Client: The target is the DUF7344 domain-containing protein from Haloplanus salinus: MDPHSSDVDTEAFDVQSHHIDTVFDLLRDRRRRYVLYALDDADGSVVPLEDVVEAVLTYEASVGETGERPPGQVVRTNLVHAHLPRLSSAGVIERNARTGEIRVDAHPLLDEWLGRVRSLEHE

The starting minibinder is: MKKEEEEKEKEINREILKRIIRFQKRHDPKSKAYLLLKRKYKKAEKKNEFTDEAIMEALAIFLKQ

Predicted starting complex, target first:
Amino acid sequence: MDPHSSDVDTEAFDVQSHHIDTVFDLLRDRRRRYVLYALDDADGSVVPLEDVVEAVLTYEASVGETGERPPGQVVRTNLVHAHLPRLSSAGVIERNARTGEIRVDAHPLLDEWLGRVRSLEHE
Amino acid sequence: MKKEEEEKEKEINREILKRIIRFQKRHDPKSKAYLLLKRKYKKAEKKNEFTDEAIMEALAIFLKQ
């Protein structure tokens, strides 16, 4: 007998909905999506910052009309001061400031929606 | 039993659409994207159909701004 299954599912969805608000906030910014793609493409859960920067530069070059790479130091500064802190505060990553390494934390809801968004962008 | 799962999935999709619209409203309540998302929600509500395809269309609108 499980008349409360619907209520529990509704409460679980409400908790998921709070997390989904965070997910959509993270996914709104194109450059932040490229960071997330780079982390998703990495073979392990620890990724050097410079690998993420290089991947973002490549993604941005590939969608630009000219194919030109954006200024690498400008991108790096933007990631370090804007996007990585936002991802860290959301519990998606942990950054070791001493080594520059980024640990990717499991975030199943973000991973699901990132996949849907990625299929819409394809490049 | 399958009808219960269908109704549950539909309600989940309805809430997801409402969240996408809410985010777009907070971002820019006068945007073309927000107006399009509201129209898509009204259409889904009239048909009582909240499909995965509707979610993907809403995401496309949300991301293009």

Consultant: All structures and binding changes here are computed predictions, not laboratory measurements.

Client: Round one is L63->P, in the binder's third helix, where leucine rests against target V117. Is predicted binding lower or higher afterward?

Consultant: Lower, so the starting design remains the template, meaning the best design so far. The variant has no reliable bound position. Proline probably distorts the helix while removing a hydrophobic contact.

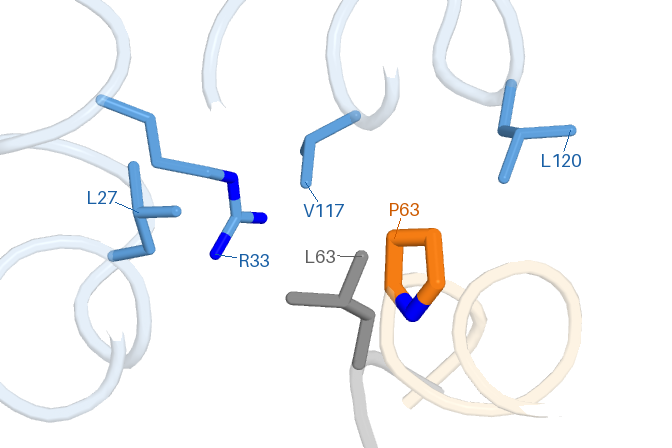
L63->P, with the old side chain gray, the new one orange, and target L27, R33, V117 and L120 blue. Throughout, dashed lines are the polar contacts of just the one model drawn; a bond that most other predictions lack is treated as absent in the text.

Client: Round two is I12->D + R19->Q + R22->K, in the binder's first helix. Only R19 has steady contacts, touching target S17, I20 and F24 and forming a salt bridge with D21. Is the binder predicted to attach better?

Consultant: No, about as before, and the template stays. Binder Q19 keeps only target S17 and I20, K22 grazes S17, and D12 has no steady partner. The binder shifts, its F23 reaching target R28 and its R26 pairing with D21, which may offset the lost bridge.

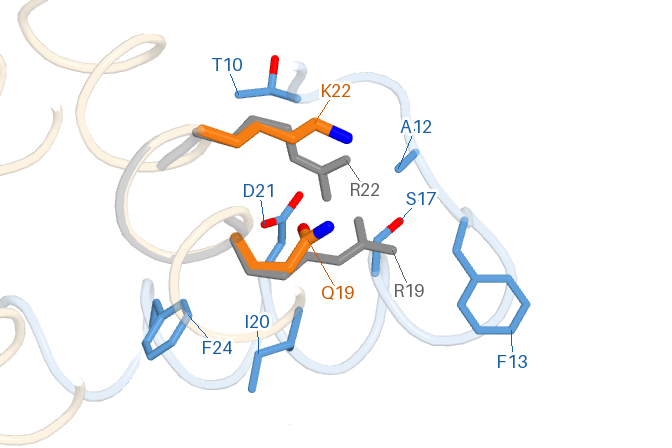
R19->Q + R22->K near target S17, I20, D21 and F24, with the old binder overlaid on the new pose.

Client: Binder I20 leans on target F24, while binder R22 has no steady partner. Is I20->K + R22->Q bad news for predicted binding?

Consultant: Yes, it's bad news, and both are dropped. No dependable complex emerges. Putting charged lysine against an aromatic ring is the likelier cause, though neither substitution is tested alone.

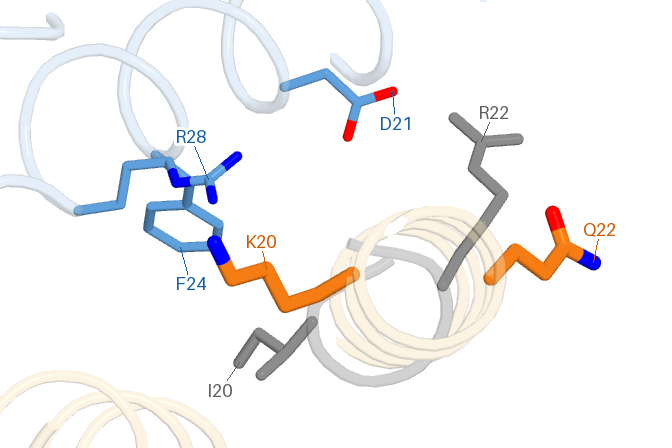
I20->K + R22->Q with target D21, F24 and R28.

Client: Explain what R19->Y + I55->E + L63->W does to modelled binding. Binder R19 bridges to target D21, while third-helix I55 and L63 touch target W113 and V117, respectively.

Consultant: It impairs binding, so the template holds. The binder's placement becomes uncertain. A lost salt bridge, a charge beside target W113 or crowding by the new tryptophan could each contribute.

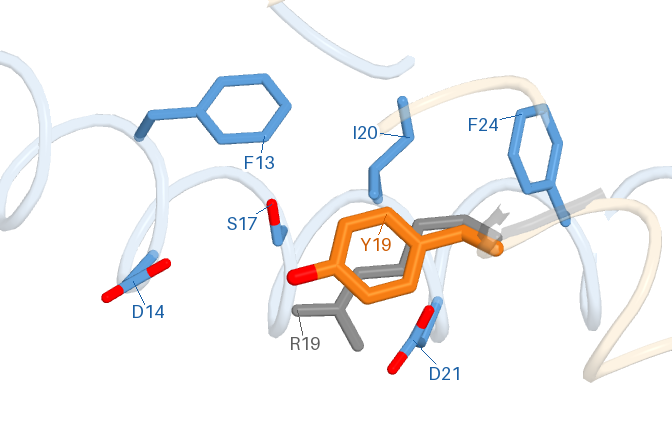
R19->Y overlaid on the earlier pose, near target S17, I20, D21 and F24.

Client: In the first helix, binder E15 only brushes target F13. Is predicted binding lower or higher after E15->I?

Consultant: Neither; essentially the same, so it isn't kept. Isoleucine does settle against target F13, but that contact alone seems too little to matter.

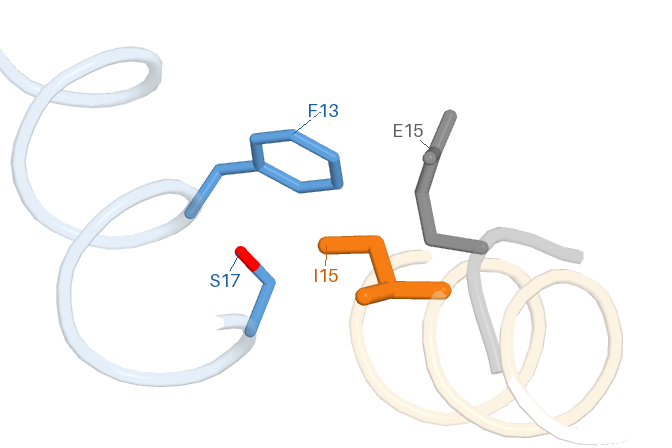
E15->I with target F13 and S17.

Client: Round six is E11->K + F62->W + L63->I. Binder E11 has no steady contact, while third-helix F62 and L63 meet target R28 and V117, respectively. Is the binder expected to attach better?

Consultant: Yes, far better, and this becomes the template. The binder shifts: K11 touches target F13, W62 covers target F24 and R28, and I63 meets target V117 and L120. Broader hydrophobic coverage may explain the gain, but no single substitution can take the credit.

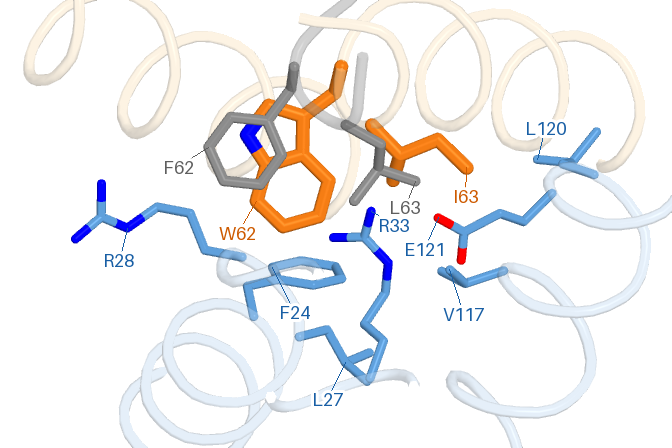
F62->W + L63->I with target F24, R28, V117 and L120.

Client: Binder R19 now rests against target S17. Is R19->P bad news for predicted binding?

Consultant: Yes, very bad news, and arginine stays. Proline touches target D21 and F24, and binder L59 also gains F24, so the contacts alone don't explain the loss. Proline lacks the backbone hydrogen needed for helical hydrogen bonding and probably disrupts the first helix.

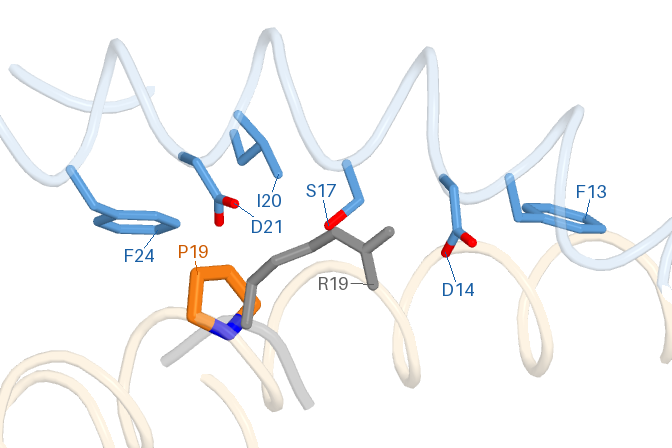
R19->P with target S17, I20, D21 and F24.

Client: Explain what R22->A + W62->F does to computed binding. Binder R22 has no steady partner, and W62 lies against target F24 and R28.

Consultant: It enhances binding, and both enter the template. The restored F62 keeps both partners, A22 makes no lasting contact, and binder L59 gains target V117. The smaller ring may fit more easily, or alanine may steady the helix; this round can't separate the two.

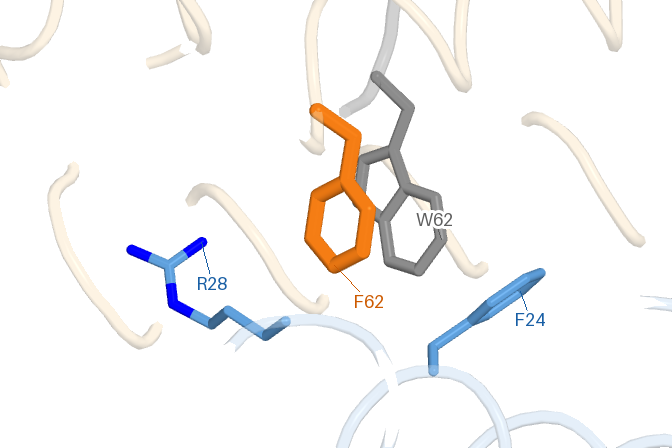
W62->F with target F24 and R28.

Client: Binder R19 now touches target I20 and bridges to D21, while third-helix M56 meets target R116 and L120. Is predicted binding lower or higher after R19->Y + M56->L?

Consultant: Much lower, so neither is kept. There is no trustworthy bound arrangement. Tyrosine can't form the salt bridge, and branched leucine may fit less well than flexible methionine. Both rounds containing R19->Y lose ground, but neither isolates it.

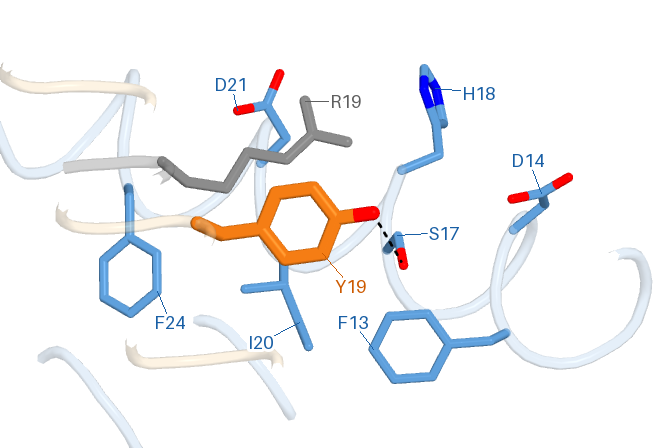
R19->Y with target S17, I20, D21 and F24.

Client: Round ten is E15->F, where the binder's glutamate sits against target F13. Is the binder predicted to attach better?

Consultant: Yes, it attaches better, and F15 joins the template. The ring spreads across target F13, Q16, S17 and I20, and binder I16 also gains target I20. A broad aromatic face apparently covers this patch as isoleucine doesn't, although that comparison involves an earlier template.

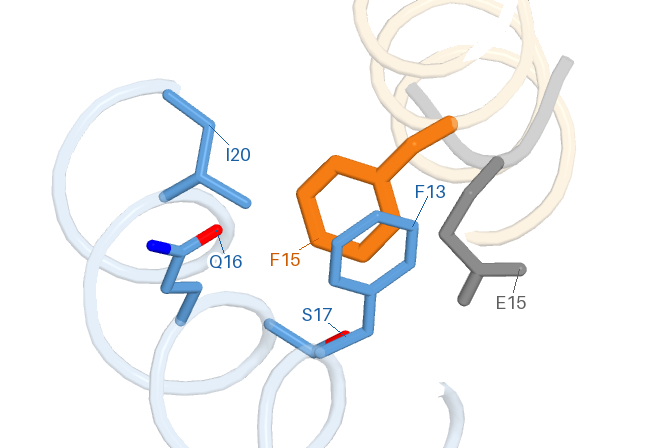
E15->F with target F13, Q16, S17 and I20.

Client: Binder I55 touches target W113, and binder F62 touches target F24 and R28. Is I55->M + F62->K bad news for modelled binding?

Consultant: Yes, very bad news, and the template is unchanged. The binder can't be placed with confidence. Lysine replaces a ring with a positive charge that target R28 may repel, though methionine could share the blame.

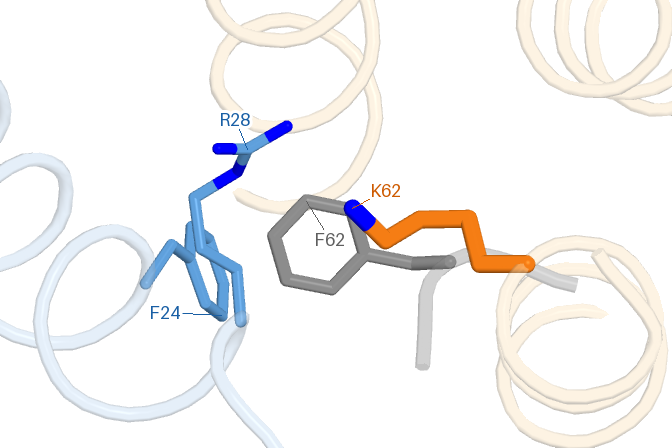
F62->K overlaid on the earlier pose, with target F24 and R28.

Client: Explain what F15->L + I16->M + A60->L does to predicted binding. Binder F15 covers target F13, Q16, S17 and I20; I16 meets target I20 and W113; and third-helix A60 touches target L120.

Consultant: It impairs binding severely, and all are discarded. Binder L15 retains only target F13, M16 adds target Q16 to the old partners, and L60 still meets target L120. Losing the ring's coverage is a plausible cause, but the other substitutions may matter too.

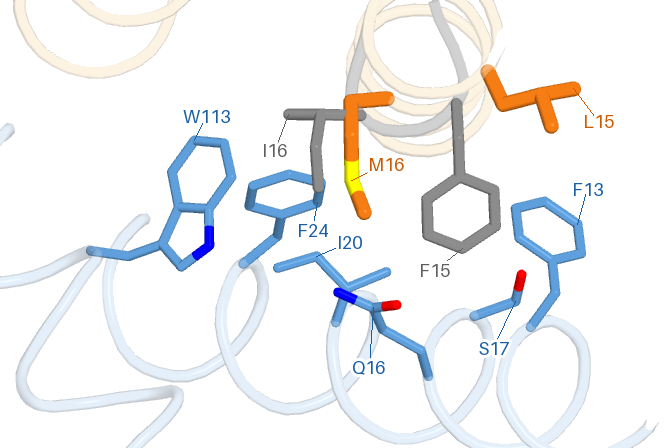
F15->L + I16->M with target F13, Q16, S17, I20 and W113.

Client: F62->Y adds a hydroxyl to the binder ring lying against target F24 and R28. Is computed binding lower or higher?

Consultant: Lower, so phenylalanine stays. Tyrosine keeps both partners and hydrogen-bonds to the backbone of target F24, but binder R19 loses target S17 and binder F23 loses target R28. Accommodating the hydroxyl may cost more elsewhere than the bond returns.

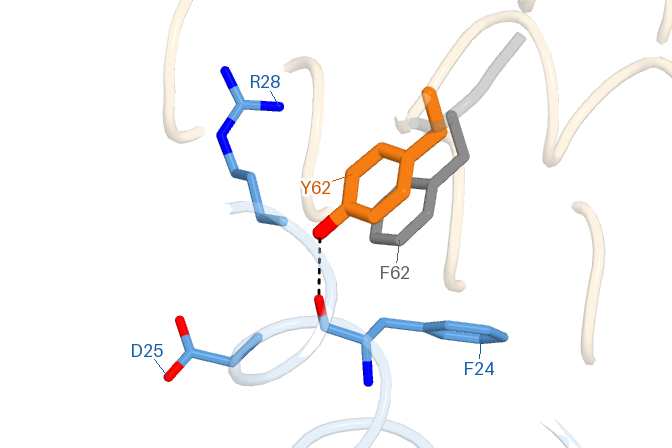
F62->Y with target F24, D25 and R28.

Client: Binder K11, in the first helix, has no steady contact in this template. Is the binder expected to attach better after K11->I?

Consultant: No, about as before, and lysine remains. Isoleucine finds no lasting partner either, suggesting that this position contributes little.

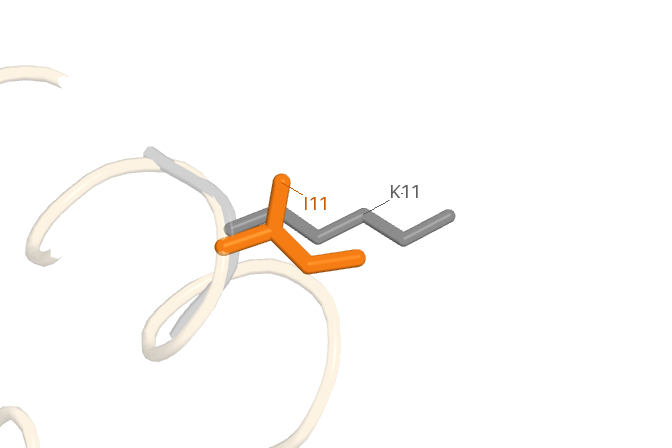
K11->I, with no target residue close enough to draw.

Client: Binder I63 now touches target R33, V117, L120 and E121, and its backbone hydrogen-bonds to R33. Is I63->D bad news for predicted binding?

Consultant: Yes, very bad news, so isoleucine stays. The binder sits differently, with D63 near the likewise negative target D21. Aspartate probably suits neither the hydrophobic V117 and L120 nor the acidic E121 at the original target site.

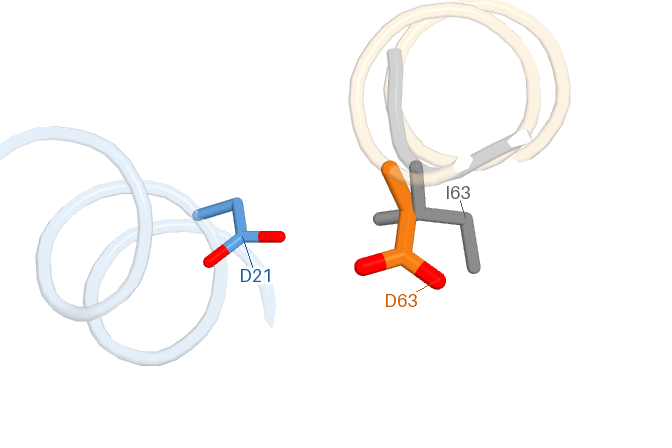
I63->D near target D21, with the old binder overlaid on the new pose.

Client: Explain what F23->V does to modelled binding. This ring in the binder's first helix touches target D21, F24, D25 and R28.

Consultant: It enhances binding, and V23 enters the template. Valine keeps all but target R28, while binder L59 gains target F24 and binder A60 loses target L120. Less bulk may let the binder settle better around target F24.

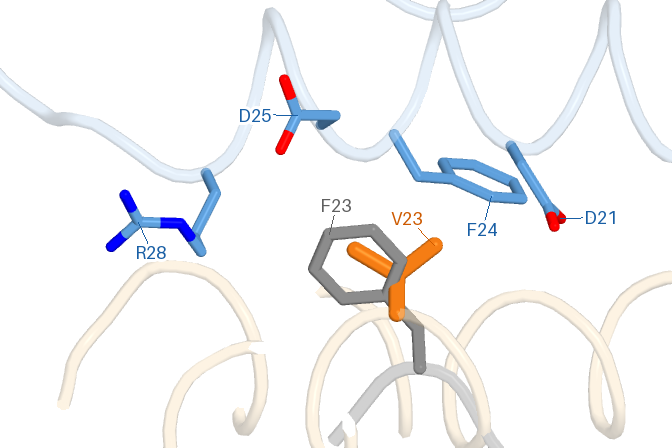
F23->V with target D21, F24, D25 and R28.

Client: Binder R14, also in the first helix, has no steady partner. Is predicted binding lower or higher after R14->N?

Consultant: Neither; essentially the same, and the template stands. Asparagine also makes no lasting contact, so the position probably lies outside the interface.

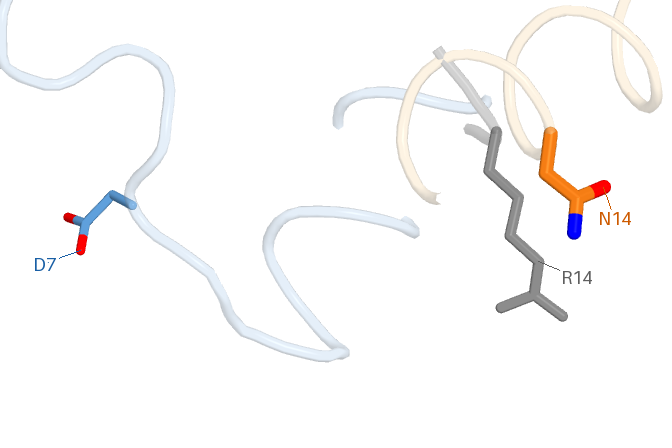
R14->N with target D7.

Client: In the same helix, binder H27 rests against target R28 and hydrogen-bonds to it. Is the binder predicted to attach better after H27->R?

Consultant: No, about as before, so histidine stays. Arginine forms a salt bridge with target D25 but lies against the positive target R28 without the hydrogen bond. The gain and the costs may cancel.

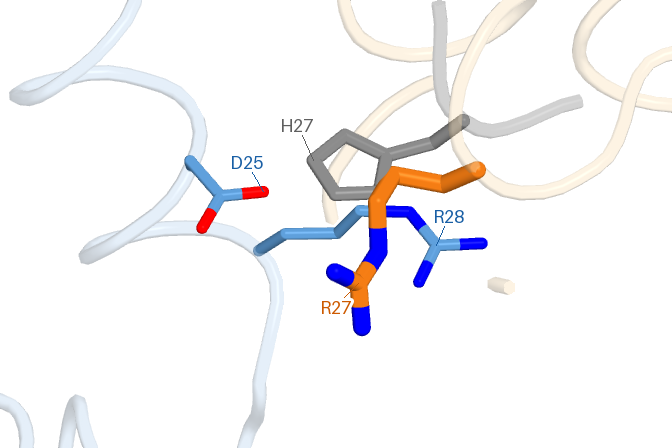
H27->R with target D25 and R28.

Client: Which design comes out best overall?

Consultant: The template from round sixteen, carrying E11->K + E15->F + R22->A + F23->V + L63->I. It is predicted to bind far better than the start, with a confidently modelled interface: MKKEEEEKEKKINRFILKRIIAVQKRHDPKSKAYLLLKRKYKKAEKKNEFTDEAIMEALAIFIKQ

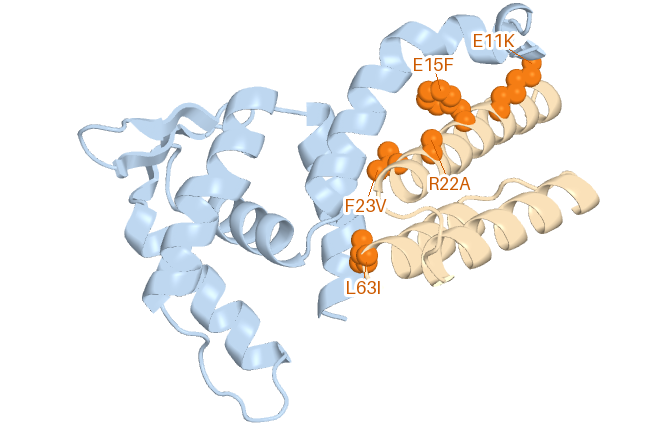
The final complex, with the target pale blue, the binder pale orange, and side chains that differ from the start as orange spheres.

Client: What does this target want from a binder?

Consultant: The predictions favor a hydrophobic face built from the binder's first and third helices. Binder I16, I20, I55, L59 and F62 cover the patch formed by target F24 and W113, while binder M56 and I63 extend that face to target L120 and V117. They favor phenylalanine at binder position 15, compact valine at 23, and phenylalanine over tyrosine at 62.

Polar partners line the edge: binder R19 and R26 bridge to target D21, and binder H27 hydrogen-bonds to target R28. Binder K11 reaches target D9 in the final model, but positions 11 and 14 appear tolerant.

The predictions argue against proline in either helix and aspartate at binder position 63. Less certainly, because those substitutions come in combinations, they also argue against charges at 20, 55 and 62. They favor an added contact only when the rest of the interface still fits.